The target is an SRPBCC domain-containing protein from bacteria, possibly one domain of a longer chain; this superfamily is known for a fold that encloses a deep, largely nonpolar cavity. The binder is a nanobody. Everything said here about structure and binding effect comes from computational prediction, not from experiment, and whether any of these designs really binds is unknown. Both chains are numbered sequentially from the first residue shown, so nanobody positions don't follow a standard antibody scheme.

Target sequence: MATLHHQVWIDAPVEKVYAALSSAEGLGQWWAPHTTSETDEGLVLSHSPGPAHGDVQMKVLERTPHRRIEWEIISTHPASSPASAWTGTRIVFELATLPSPGHWLGMDNAGQPMTVLNFRHAGWNEDSEFLGFCNYAWGVTLDMLRQWCESKD

Starting nanobody: QVQLQESGGGLVQPGGSLRLSCAASGLNSRDNDMGWFRQAPGKEREFVAMIYLFIGSTDYADSVKGRFTISRDNGKNTVYLQMDSLKPEDTAVYYCAAIVITPSGYTESDGNASWGQGTQVTVSS

In silico complex, binder last:
């Protein structure tokens, strides 16, 4: 079993970062349009990576404000899609606030705290042909989260 | 919102050449790859060529290998398709596409701007 890890340092309040992660509207700002469904077994988020892949369905296991979000992937997909490797995996976002380390990172946030996101995508088959692609794609996509959170909106 | 504008289409004789251009605006870092697709009357849209920015590689449909070349302008969001040795079978509307890399798959920009308006290429004797 393998886990993809990313740490992202975000010059934005933890409340904004959490808002971007905790709802379909937030996820649509940086990742992809999502919809929600309420089921007897809980809240499910869905998005499409494209027609050839089918809809990815993610059961929400935890939403602890400003601290943690966890999803379980419950959908299945064509074997040719990278999403086929996601079934049964877990996606975890953990948020922390750090004192500003600004000058070491070239940031000038005037002493405001920054958010550290510890991201995990756990439960992978380590021999999956899609592990490298998804690790790369998560890096690109989480940088979009950072950019959105740091924008002046 | 991604906007794509194709240009360079036209009428050409068999064996001739055309160069298509696609100018993109509104791209972000997740719109990393660009490509060309085509649709002949009454047929499904089909893949022609792709350029992958970060790995620097290209890919082509078998029917165009050796005749078409995709390239990208350094530092600009413009992609070109050089089409040589054109055949009547290449007659189609050519569409530029921006490919969004997501963790769960390869996809075009969802909803609003994954495709341009198209440019007509006609190869006739």
């Amino acid at each position: 079993m393998a886990t993809l890890h990313h740490q992202v340092w975000i010059d934005a309040p933890v409340e904004k970062v959490y808002a971007a992660l905790s709802s379909a509207e937030g996820l649509g700002q940086w990742w992809a349009p999502h919809t929600t469904s309420e089921t007897d077994e809980g809240l499910v988020l869905s998005h499409s990576p494209g027609p050839a892949h089918g809809d990815v369905q993610m059961k929400v296991l935890e939403r602890t404000p400003h601290r943690r979000i966890e999803w379980e992937i419950i959908s299945t997909h064509p074997a040719s899609s990278p999403a086929s490797a996601w079934t049964g995996t877990r996606i975890v976002f953990e948020l922390a606030t750090l004192p500003s380390p600004g000058h070491w990172l070239g940031m000038d946030n005037a002493g405001q705290p920054m958010t550290v996101l510890n991201f995990r995508h756990a439960g992978w088959n380590e021999d999956s042909e899609f592990l490298g692609f998804c690790n790369y794609a998560w890096g690109v996509t989480l940088d979009m989260l950072r950019q959105w959170c740091e924008s002046k909106d | 919102q991604v906007q794509l504008q194709e240009s360079g289409g036209g009428l050409v004789q068999p064996g001739g050449s055309l160069r298509l251009s696609c100018a993109a605006s509104g791209l972000n870092s997740r719109d990393n790859d660009m490509g060309w697709f085509r649709q002949a009357p009454g047929k499904e849209r089909e893949f022609v060529a792709m350029i992958y920015l970060f790995i620097g590689s290209t890919d082509y449909a078998d029917s165009v290998k050796g005749r078409f070349t995709i390239s990208r302008d350094n530092g600009k969001n413009t992609v070109y398709l050089q089409m040589d040795s054109l055949k009547p079978e290449d007659t189609a509307v050519y569409y530029c596409a921006a490919i969004v890399i997501t963790p769960s798959g390869y996809t075009e920009s969802d909803g609003n701007a994954s495709w341009g308006q198209g440019t007509q290429v006609t190869v006739s004797s």

In the starting model, CDR3 does most of the work. Binder Pro103 sits among target Trp31, Trp86, Ala137, Trp138 and Thr141. Beside it, Ser104 hydrogen-bonds to His47, packs against Pro49 and Trp86, and pairs backbone to backbone with Ala83. Ile101 rests on Phe133 and Ala137. Tyr106 uses its backbone to hydrogen-bond His53 and lays its side chain on Phe133, while the Thr107 side chain bonds to the backbone of Pro49. From CDR1, the Arg30 side chain reaches the backbone of Trp31 and packs on Met144. In what follows, "the parent" is the best design so far, and each variant is built from it.

The first variant carries P103Y in CDR3. Pro103 is the residue surrounded by Trp31, Trp86, Ala137, Trp138 and Thr141 of the target. Bottom line on P103Y: poorer predicted binding, and the parent stays. The model gives no reliable placement for Tyr103, so there are no new contacts to read. A likely reason is size: tyrosine is much bulkier than proline, and this spot is already lined with large side chains.

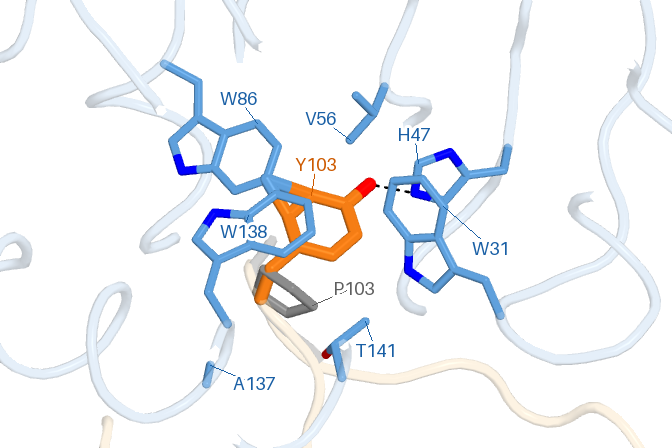
Close-up of P103Y, with the old side chain in gray, the new one in orange and target residues Trp31, His47, Val56, Trp86, Ala137, Trp138 and Thr141 in blue. Throughout, dashed lines are the polar contacts of just the one model drawn; the description keeps to bonds found in a majority of the models.

The next variant combines F54Y in CDR2 with P103G and S104R in CDR3. Phe54 makes only marginal contact with target Tyr136. Pro103 has its nonpolar surroundings, and Ser104 has its hydrogen bond to His47, its packing on Pro49 and Trp86, and its backbone pairing with Ala83. Toward the target, this variant is predicted to be the weaker binder, so it isn't carried forward. None of the three new residues is placed with confidence. Glycine removes the nonpolar side chain at 103 and arginine brings bulk and charge to 104, either of which could hurt, but the changes can't be separated.

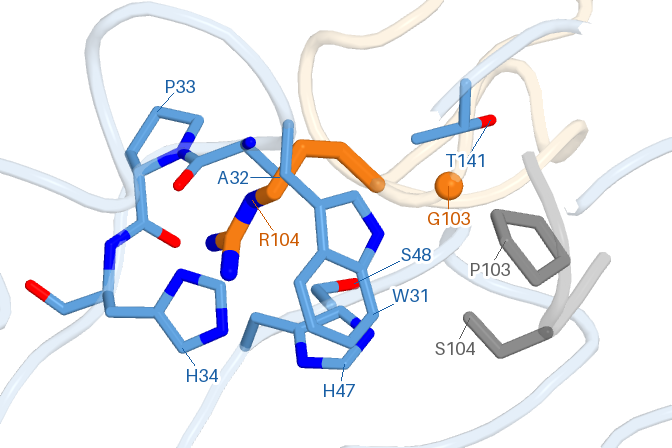
Close-up of S104R and P103G, the variant laid onto the earlier design's pose, with target residues Trp31, Ala32, Pro33, His34, His47, Ser48 and Thr141.

Now I55L in CDR2 is combined with T102S and G111R in CDR3. Ile55 and Gly111 have no steady contact with the target; Thr102 only grazes Trp31, Pro49, Phe133, Ala137 and Thr141. Taken together, the three changes appear to favor binding by a large predicted margin, and this variant becomes the parent. Leu55 now packs on Pro82 and Phe133, Ser102 hydrogen-bonds to Trp31, and the Arg111 side chain bonds to the backbone of Gln29 while packing on Gln29, Trp30 and Trp148. The whole pose also shifts. Asp31 gains a hydrogen bond to Tyr136, Phe47 packs on Pro51 and Phe54 on Phe133, while Arg30 gives up its contacts with Trp31 and Met144, and Ser104 its packing on Pro49. The added contacts probably help, but credit can't be divided among the three.

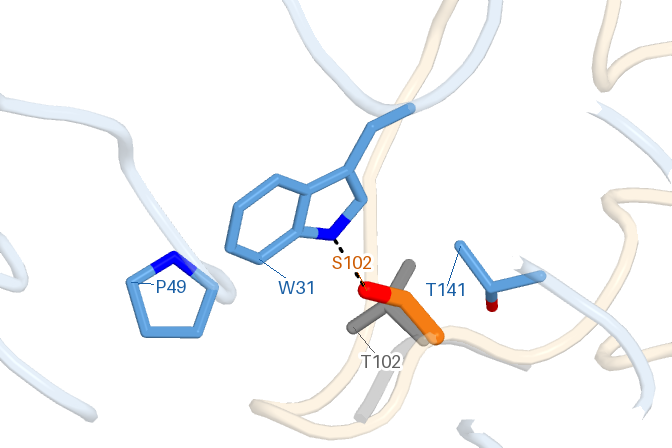
Close-up of T102S, with target residues Trp31, Pro49 and Thr141.

R30I in CDR1 and P103F in CDR3 come next. In the new parent, Arg30 packs on target Tyr136, and Pro103 keeps the same five neighbors as before. Variant R30I with P103F on the binder: predicted affinity decreased sharply relative to the parent, which is kept. Neither new side chain has a trustworthy position. Phenylalanine, like tyrosine earlier, is larger than proline, so crowding at 103 is again a plausible cause, though the loss of arginine's charge at 30 may contribute.

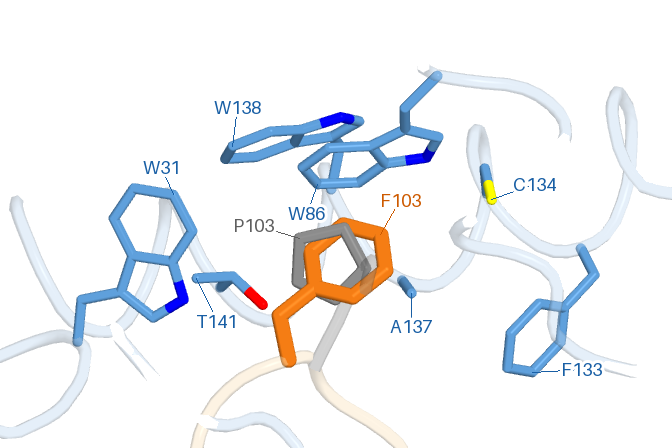
Close-up of P103F, with target residues Trp31, Trp86, Phe133, Cys134, Ala137, Trp138 and Thr141.

T107V is a single change in CDR3, where Thr107 packs on target Ala32. Bottom line on T107V: poorer predicted binding, and the parent is unchanged. Val107 has no steady contact with the target, and Leu55, over in CDR2, loses its packing on Phe133. Valine is close to threonine in size but has no hydroxyl group; the contacts don't explain why that swap should cost so much.

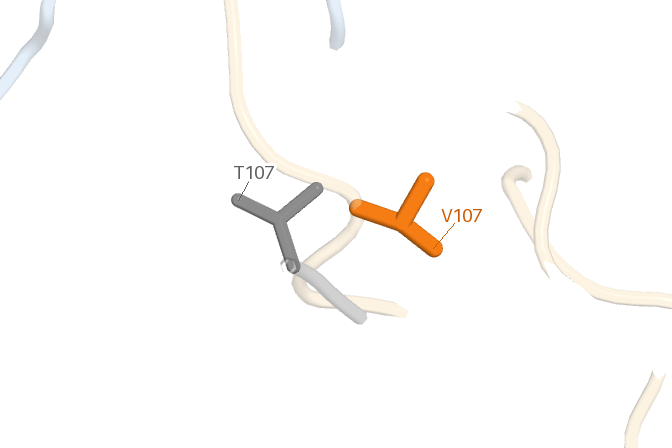
Close-up of T107V, the old binder laid onto the new pose, with no target residue close enough to be drawn.

The following variant pairs Y52H in CDR2 with R111K in CDR3. Tyr52 only brushes target His53, whereas Arg111 bonds to the backbone of Gln29 and packs on Gln29, Trp30 and Trp148. Toward the target, the variant is expected to be the weaker binder, and the parent remains. His52 touches His53 as lightly as tyrosine did. Lys111 keeps the bond to the Gln29 backbone and the packing on Gln29, but not the contacts with the two tryptophans. Nearby, Ser29 gains hydrogen bonds to Tyr136 and Arg30 packs on Val140, while Asp31 loses its bond to Tyr136. Lysine keeps the positive charge but lacks arginine's broad, flat end group, which may matter beside tryptophans.

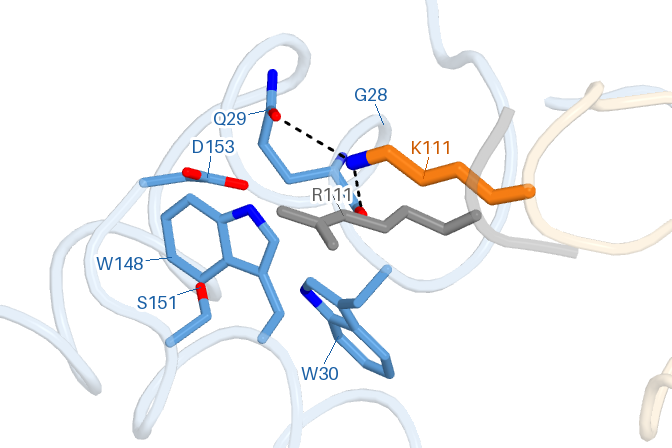
Close-up of R111K, with target residues Gly28, Gln29, Trp30, Trp148, Ser151 and Asp153.

Three changes follow: D59I in CDR2, and S104F and R111L in CDR3. Asp59 packs on target Ala52, Ser104 hydrogen-bonds to His47 and packs on Trp86, and Arg111 holds its place at Gln29, Trp30 and Trp148. Taken together, they appear to disfavor binding strongly in the prediction, so the parent stays. No new side chain is placed reliably. All three replace a polar or charged residue with a nonpolar one, which removes the side-chain hydrogen bonds at 104 and 111; which loss matters most is unresolved.

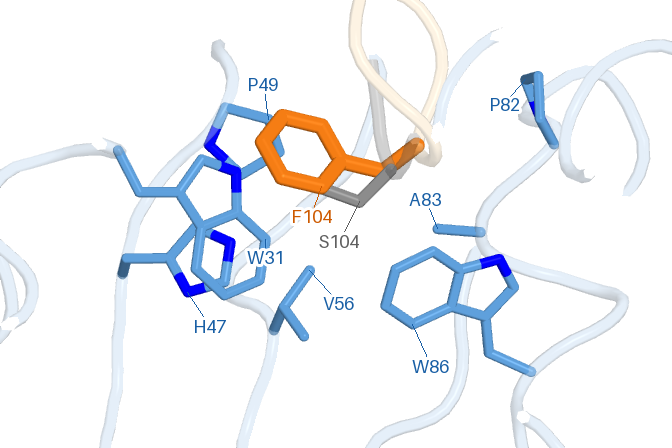
Close-up of S104F, with target residues Trp31, His47, Pro49, Val56, Pro82, Ala83 and Trp86.

S102G is tried alone in CDR3. Ser102 hydrogen-bonds to target Trp31. Variant S102G on the binder: predicted affinity decreased by a wide margin relative to the parent, which carries on. The position of Gly102 is uncertain. Glycine has no side chain, so it can't replace serine's side-chain bond, and its extra backbone flexibility may also loosen the loop.

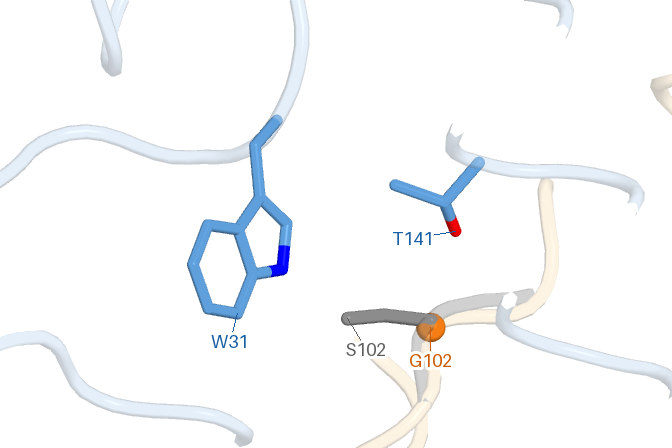
Close-up of S102G, with target residues Trp31 and Thr141.

L55Y in CDR2 is joined by E108A and R111Y in CDR3. Leu55 packs on target Pro82 and Phe133, Glu108 makes slight contact with Pro33, and Arg111 has its bond to Gln29 and its packing on Gln29, Trp30 and Trp148. Bottom line on L55Y, E108A and R111Y: poorer predicted binding, and no change of parent. Tyr55 packs on Phe130 and Phe133 but leaves Pro82, Ala108 has no steady contact, and Tyr111 keeps only its packing on Gln29. The lost hydrogen bond and tryptophan contacts at 111 are a likely part of the cost, though the changes aren't isolated.

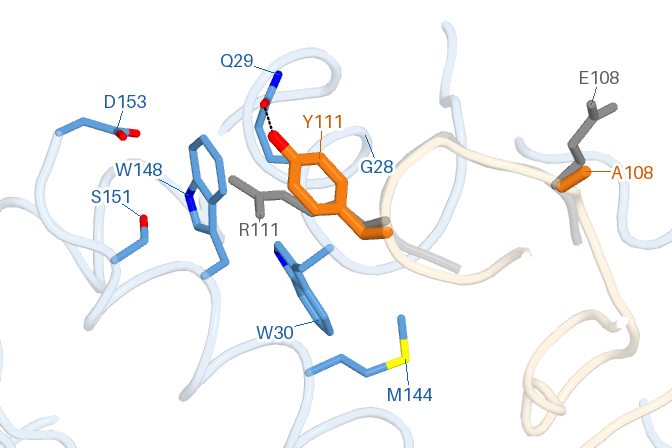
Close-up of R111Y and E108A, with target residues Gly28, Gln29, Trp30, Met144, Trp148, Ser151 and Asp153.

Y106M changes one CDR3 residue. In the parent, Tyr106 pairs backbone to backbone with target Pro49 and packs its side chain on Gly50 and Pro51. Toward the target, this variant is predicted to be much the weaker binder, and it is set aside. Met106 has no dependable placement. Methionine is nonpolar but not aromatic, so the loss of tyrosine's flat ring against this glycine and proline stretch is a reasonable suspect.

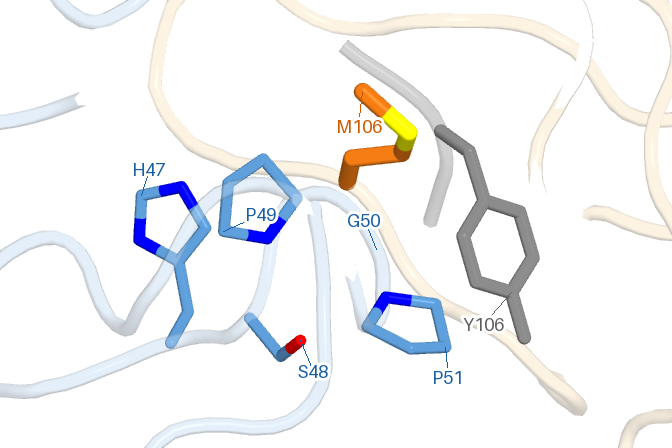
Close-up of Y106M, the variant laid onto the earlier design's pose, with target residues His47, Ser48, Pro49, Gly50 and Pro51.

The next pair is R30Y in CDR1 and F54I in CDR2. Arg30 packs on target Tyr136, and Phe54 packs on Phe133. Taken together, they appear to disfavor binding in the prediction, and the parent holds. Tyr30 makes only fleeting contact with Gln147, and Ile54 packs on Tyr136 instead of Phe133. Tyr106 also stops packing on Gly50, and Arg111 loses its bond to the backbone of Gln29. These losses fit the outcome, but they don't show which change is responsible.

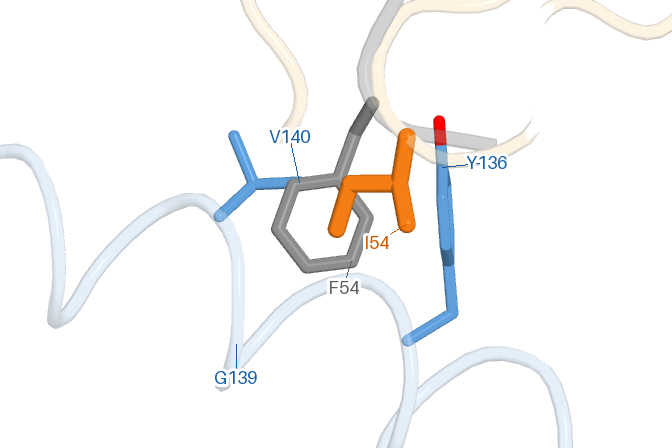
Close-up of F54I, the old binder laid onto the new pose, with target residues Tyr136, Gly139 and Val140.

R30H and D31F in CDR1 are combined with N112S in CDR3. Arg30 packs on target Tyr136, Asp31 hydrogen-bonds to the same tyrosine, and the Asn112 side chain bonds to the backbone of Trp31. Variant R30H, D31F and N112S on the binder: predicted affinity decreased markedly relative to the parent, which is retained. His30 and Ser112 have no steady contact. Phe31 packs on Tyr136 and Val140 but can't make aspartate's side-chain hydrogen bond. Leu55 also loses Phe133, and Arg111 loses both its bond and its packing at Gln29. The new nonpolar contact at 31 evidently doesn't make up for the combined losses.

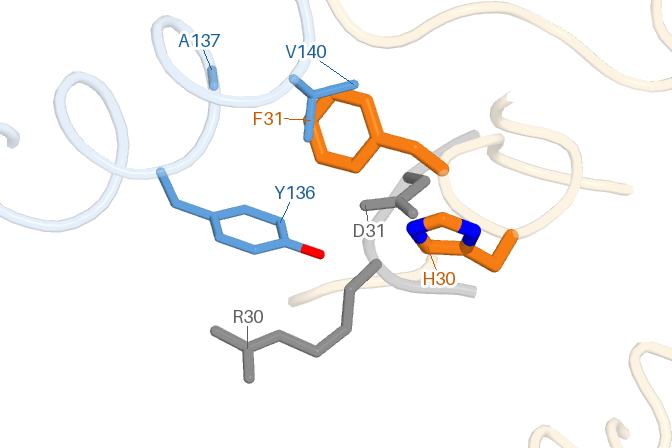
Close-up of D31F and R30H, with target residues Tyr136, Ala137 and Val140.

F54L and L55I are neighboring changes in CDR2. Phe54 packs on target Phe133, and Leu55 packs on Pro82 and Phe133. Bottom line on F54L with L55I: poorer predicted binding, so the parent stands. Leu54 packs on Tyr136 rather than Phe133, and Ile55 has no steady contact at all. With both residues off Phe133, less nonpolar surface is probably buried there.

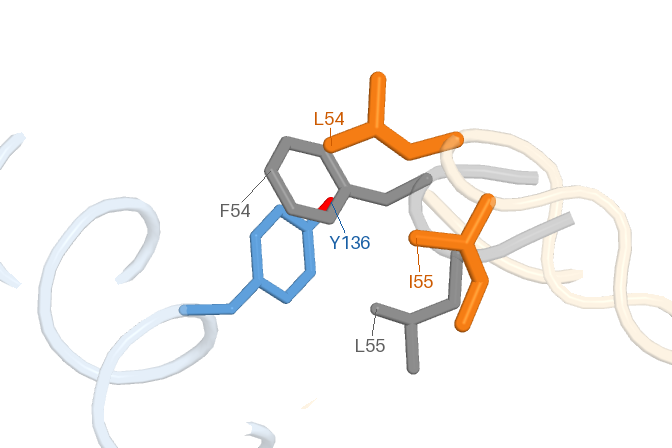
Close-up of F54L and L55I, the old binder laid onto the new pose, with target residue Tyr136.

D31S tests CDR1 alone. Asp31 hydrogen-bonds to target Tyr136. Toward the target, the variant is predicted to be far the weaker binder, and the parent remains in place. Ser31 makes no steady contact. Ser104 regains packing on Pro49 and Tyr106 packs on His53, yet neither appears to compensate. Serine is shorter than aspartate and uncharged, which may be why the link to Tyr136 is lost.

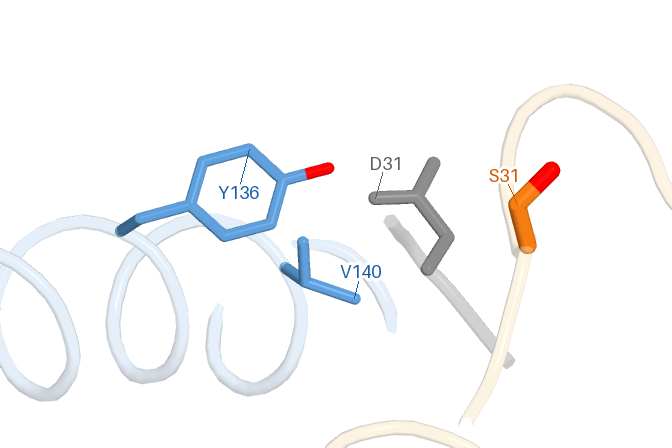
Close-up of D31S, with target residues Tyr136 and Val140.

F54L now appears without a partner. Phe54 packs on target Phe133. Taken on its own, F54L appears to favor binding in the prediction, and it is carried forward into a new parent. Leu54 packs on both Phe133 and Tyr136. Asp31 also packs on Val140, Asp59 hydrogen-bonds to His53, and Arg111 bonds to the side chain of Gln29. A smaller, flexible nonpolar side chain may fit better between the two aromatic residues. The earlier pair differs from this variant only by L55I, so isoleucine at 55 is what spoils that combination in the prediction.

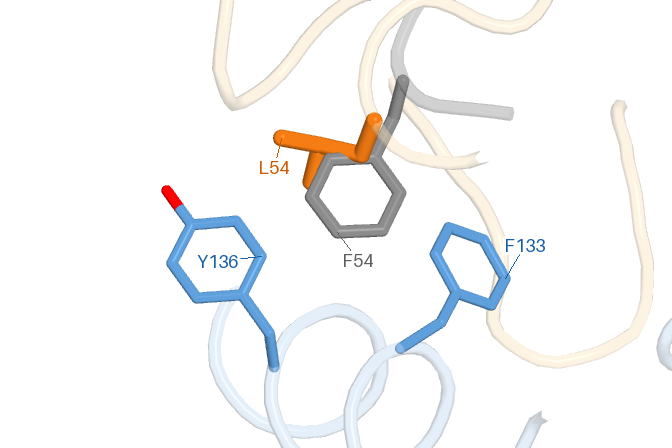
Close-up of F54L, with target residues Phe133 and Tyr136.

S109N and N112L are both in CDR3. Ser109 packs on target Pro33, and the Asn112 side chain bonds to the backbone of Trp31. Variant S109N with N112L on the binder: predicted affinity increased relative to the parent, and both changes are kept. The Asn109 side chain bonds to the backbones of Gly28 and Trp31 while still packing on Pro33, and Leu112 packs on Trp31 and Met144. The longer polar side chain at 109 may take over the link to the Trp31 backbone, freeing 112 for nonpolar contact, but the two changes aren't tested apart.

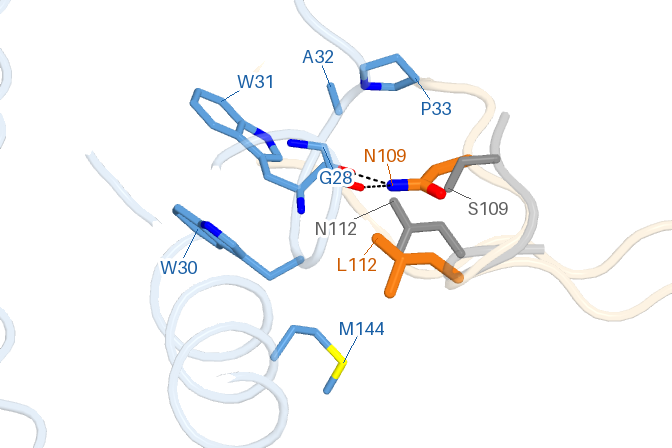
Close-up of N112L and S109N, with target residues Gly28, Trp30, Trp31, Ala32, Pro33 and Met144.

The best design overall is this last variant, predicted to bind far better than the starting nanobody. It carries F54L, I55L, T102S, S109N, G111R and N112L.

Best design: QVQLQESGGGLVQPGGSLRLSCAASGLNSRDNDMGWFRQAPGKEREFVAMIYLLLGSTDYADSVKGRFTISRDNGKNTVYLQMDSLKPEDTAVYYCAAIVISPSGYTENDRLASWGQGTQVTVSS

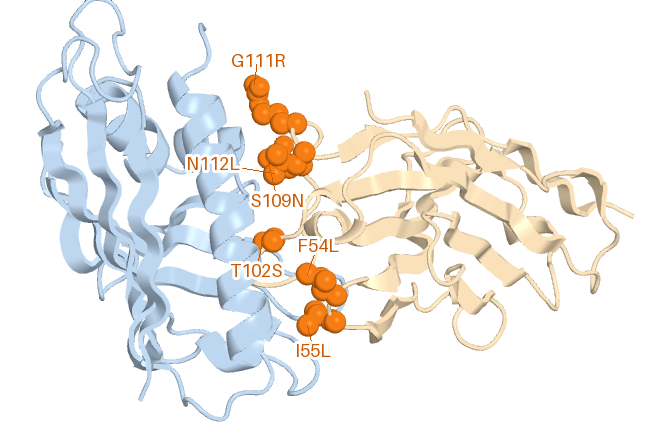
The whole final complex, with the target in pale blue, the binder in pale orange and the side chains that differ from the start as orange spheres.

What the predictions favor against this target is a nonpolar core with specific polar links around it. At the center, position 103 favors proline among Trp31, Trp86, Ala137, Trp138 and Thr141; tyrosine alone does worse, and glycine and phenylalanine do worse in combinations. In CDR2, leucine at both 54 and 55 suits the nonpolar and aromatic surface of Pro82, Phe130, Phe133 and Tyr136. The case against isoleucine is clear at 55, but at 54 it rests on a combined variant.

Around that core, aspartate at 31 is favored for its hydrogen bond to Tyr136, and serine at 102 for its bond to Trp31. Tyrosine at 106, against Gly50 and Pro51, and threonine at 107, beside Ala32, also do better than the single replacements tried. Serine at 104, next to His47 and Trp86, and arginine at 111, by Gln29, look worth keeping, as does arginine at 30 on Tyr136, but every replacement there comes with other changes. Asparagine at 109 and leucine at 112 are favored only as a pair.

The predictions advise against large aromatic residues at 103, glycine at 102, loss of the acid at 31 and loss of the aromatic ring at 106. They also suggest caution about trading a polar link for nonpolar bulk: at 31, phenylalanine finds new packing, yet the variant carrying it is still predicted to be much weaker.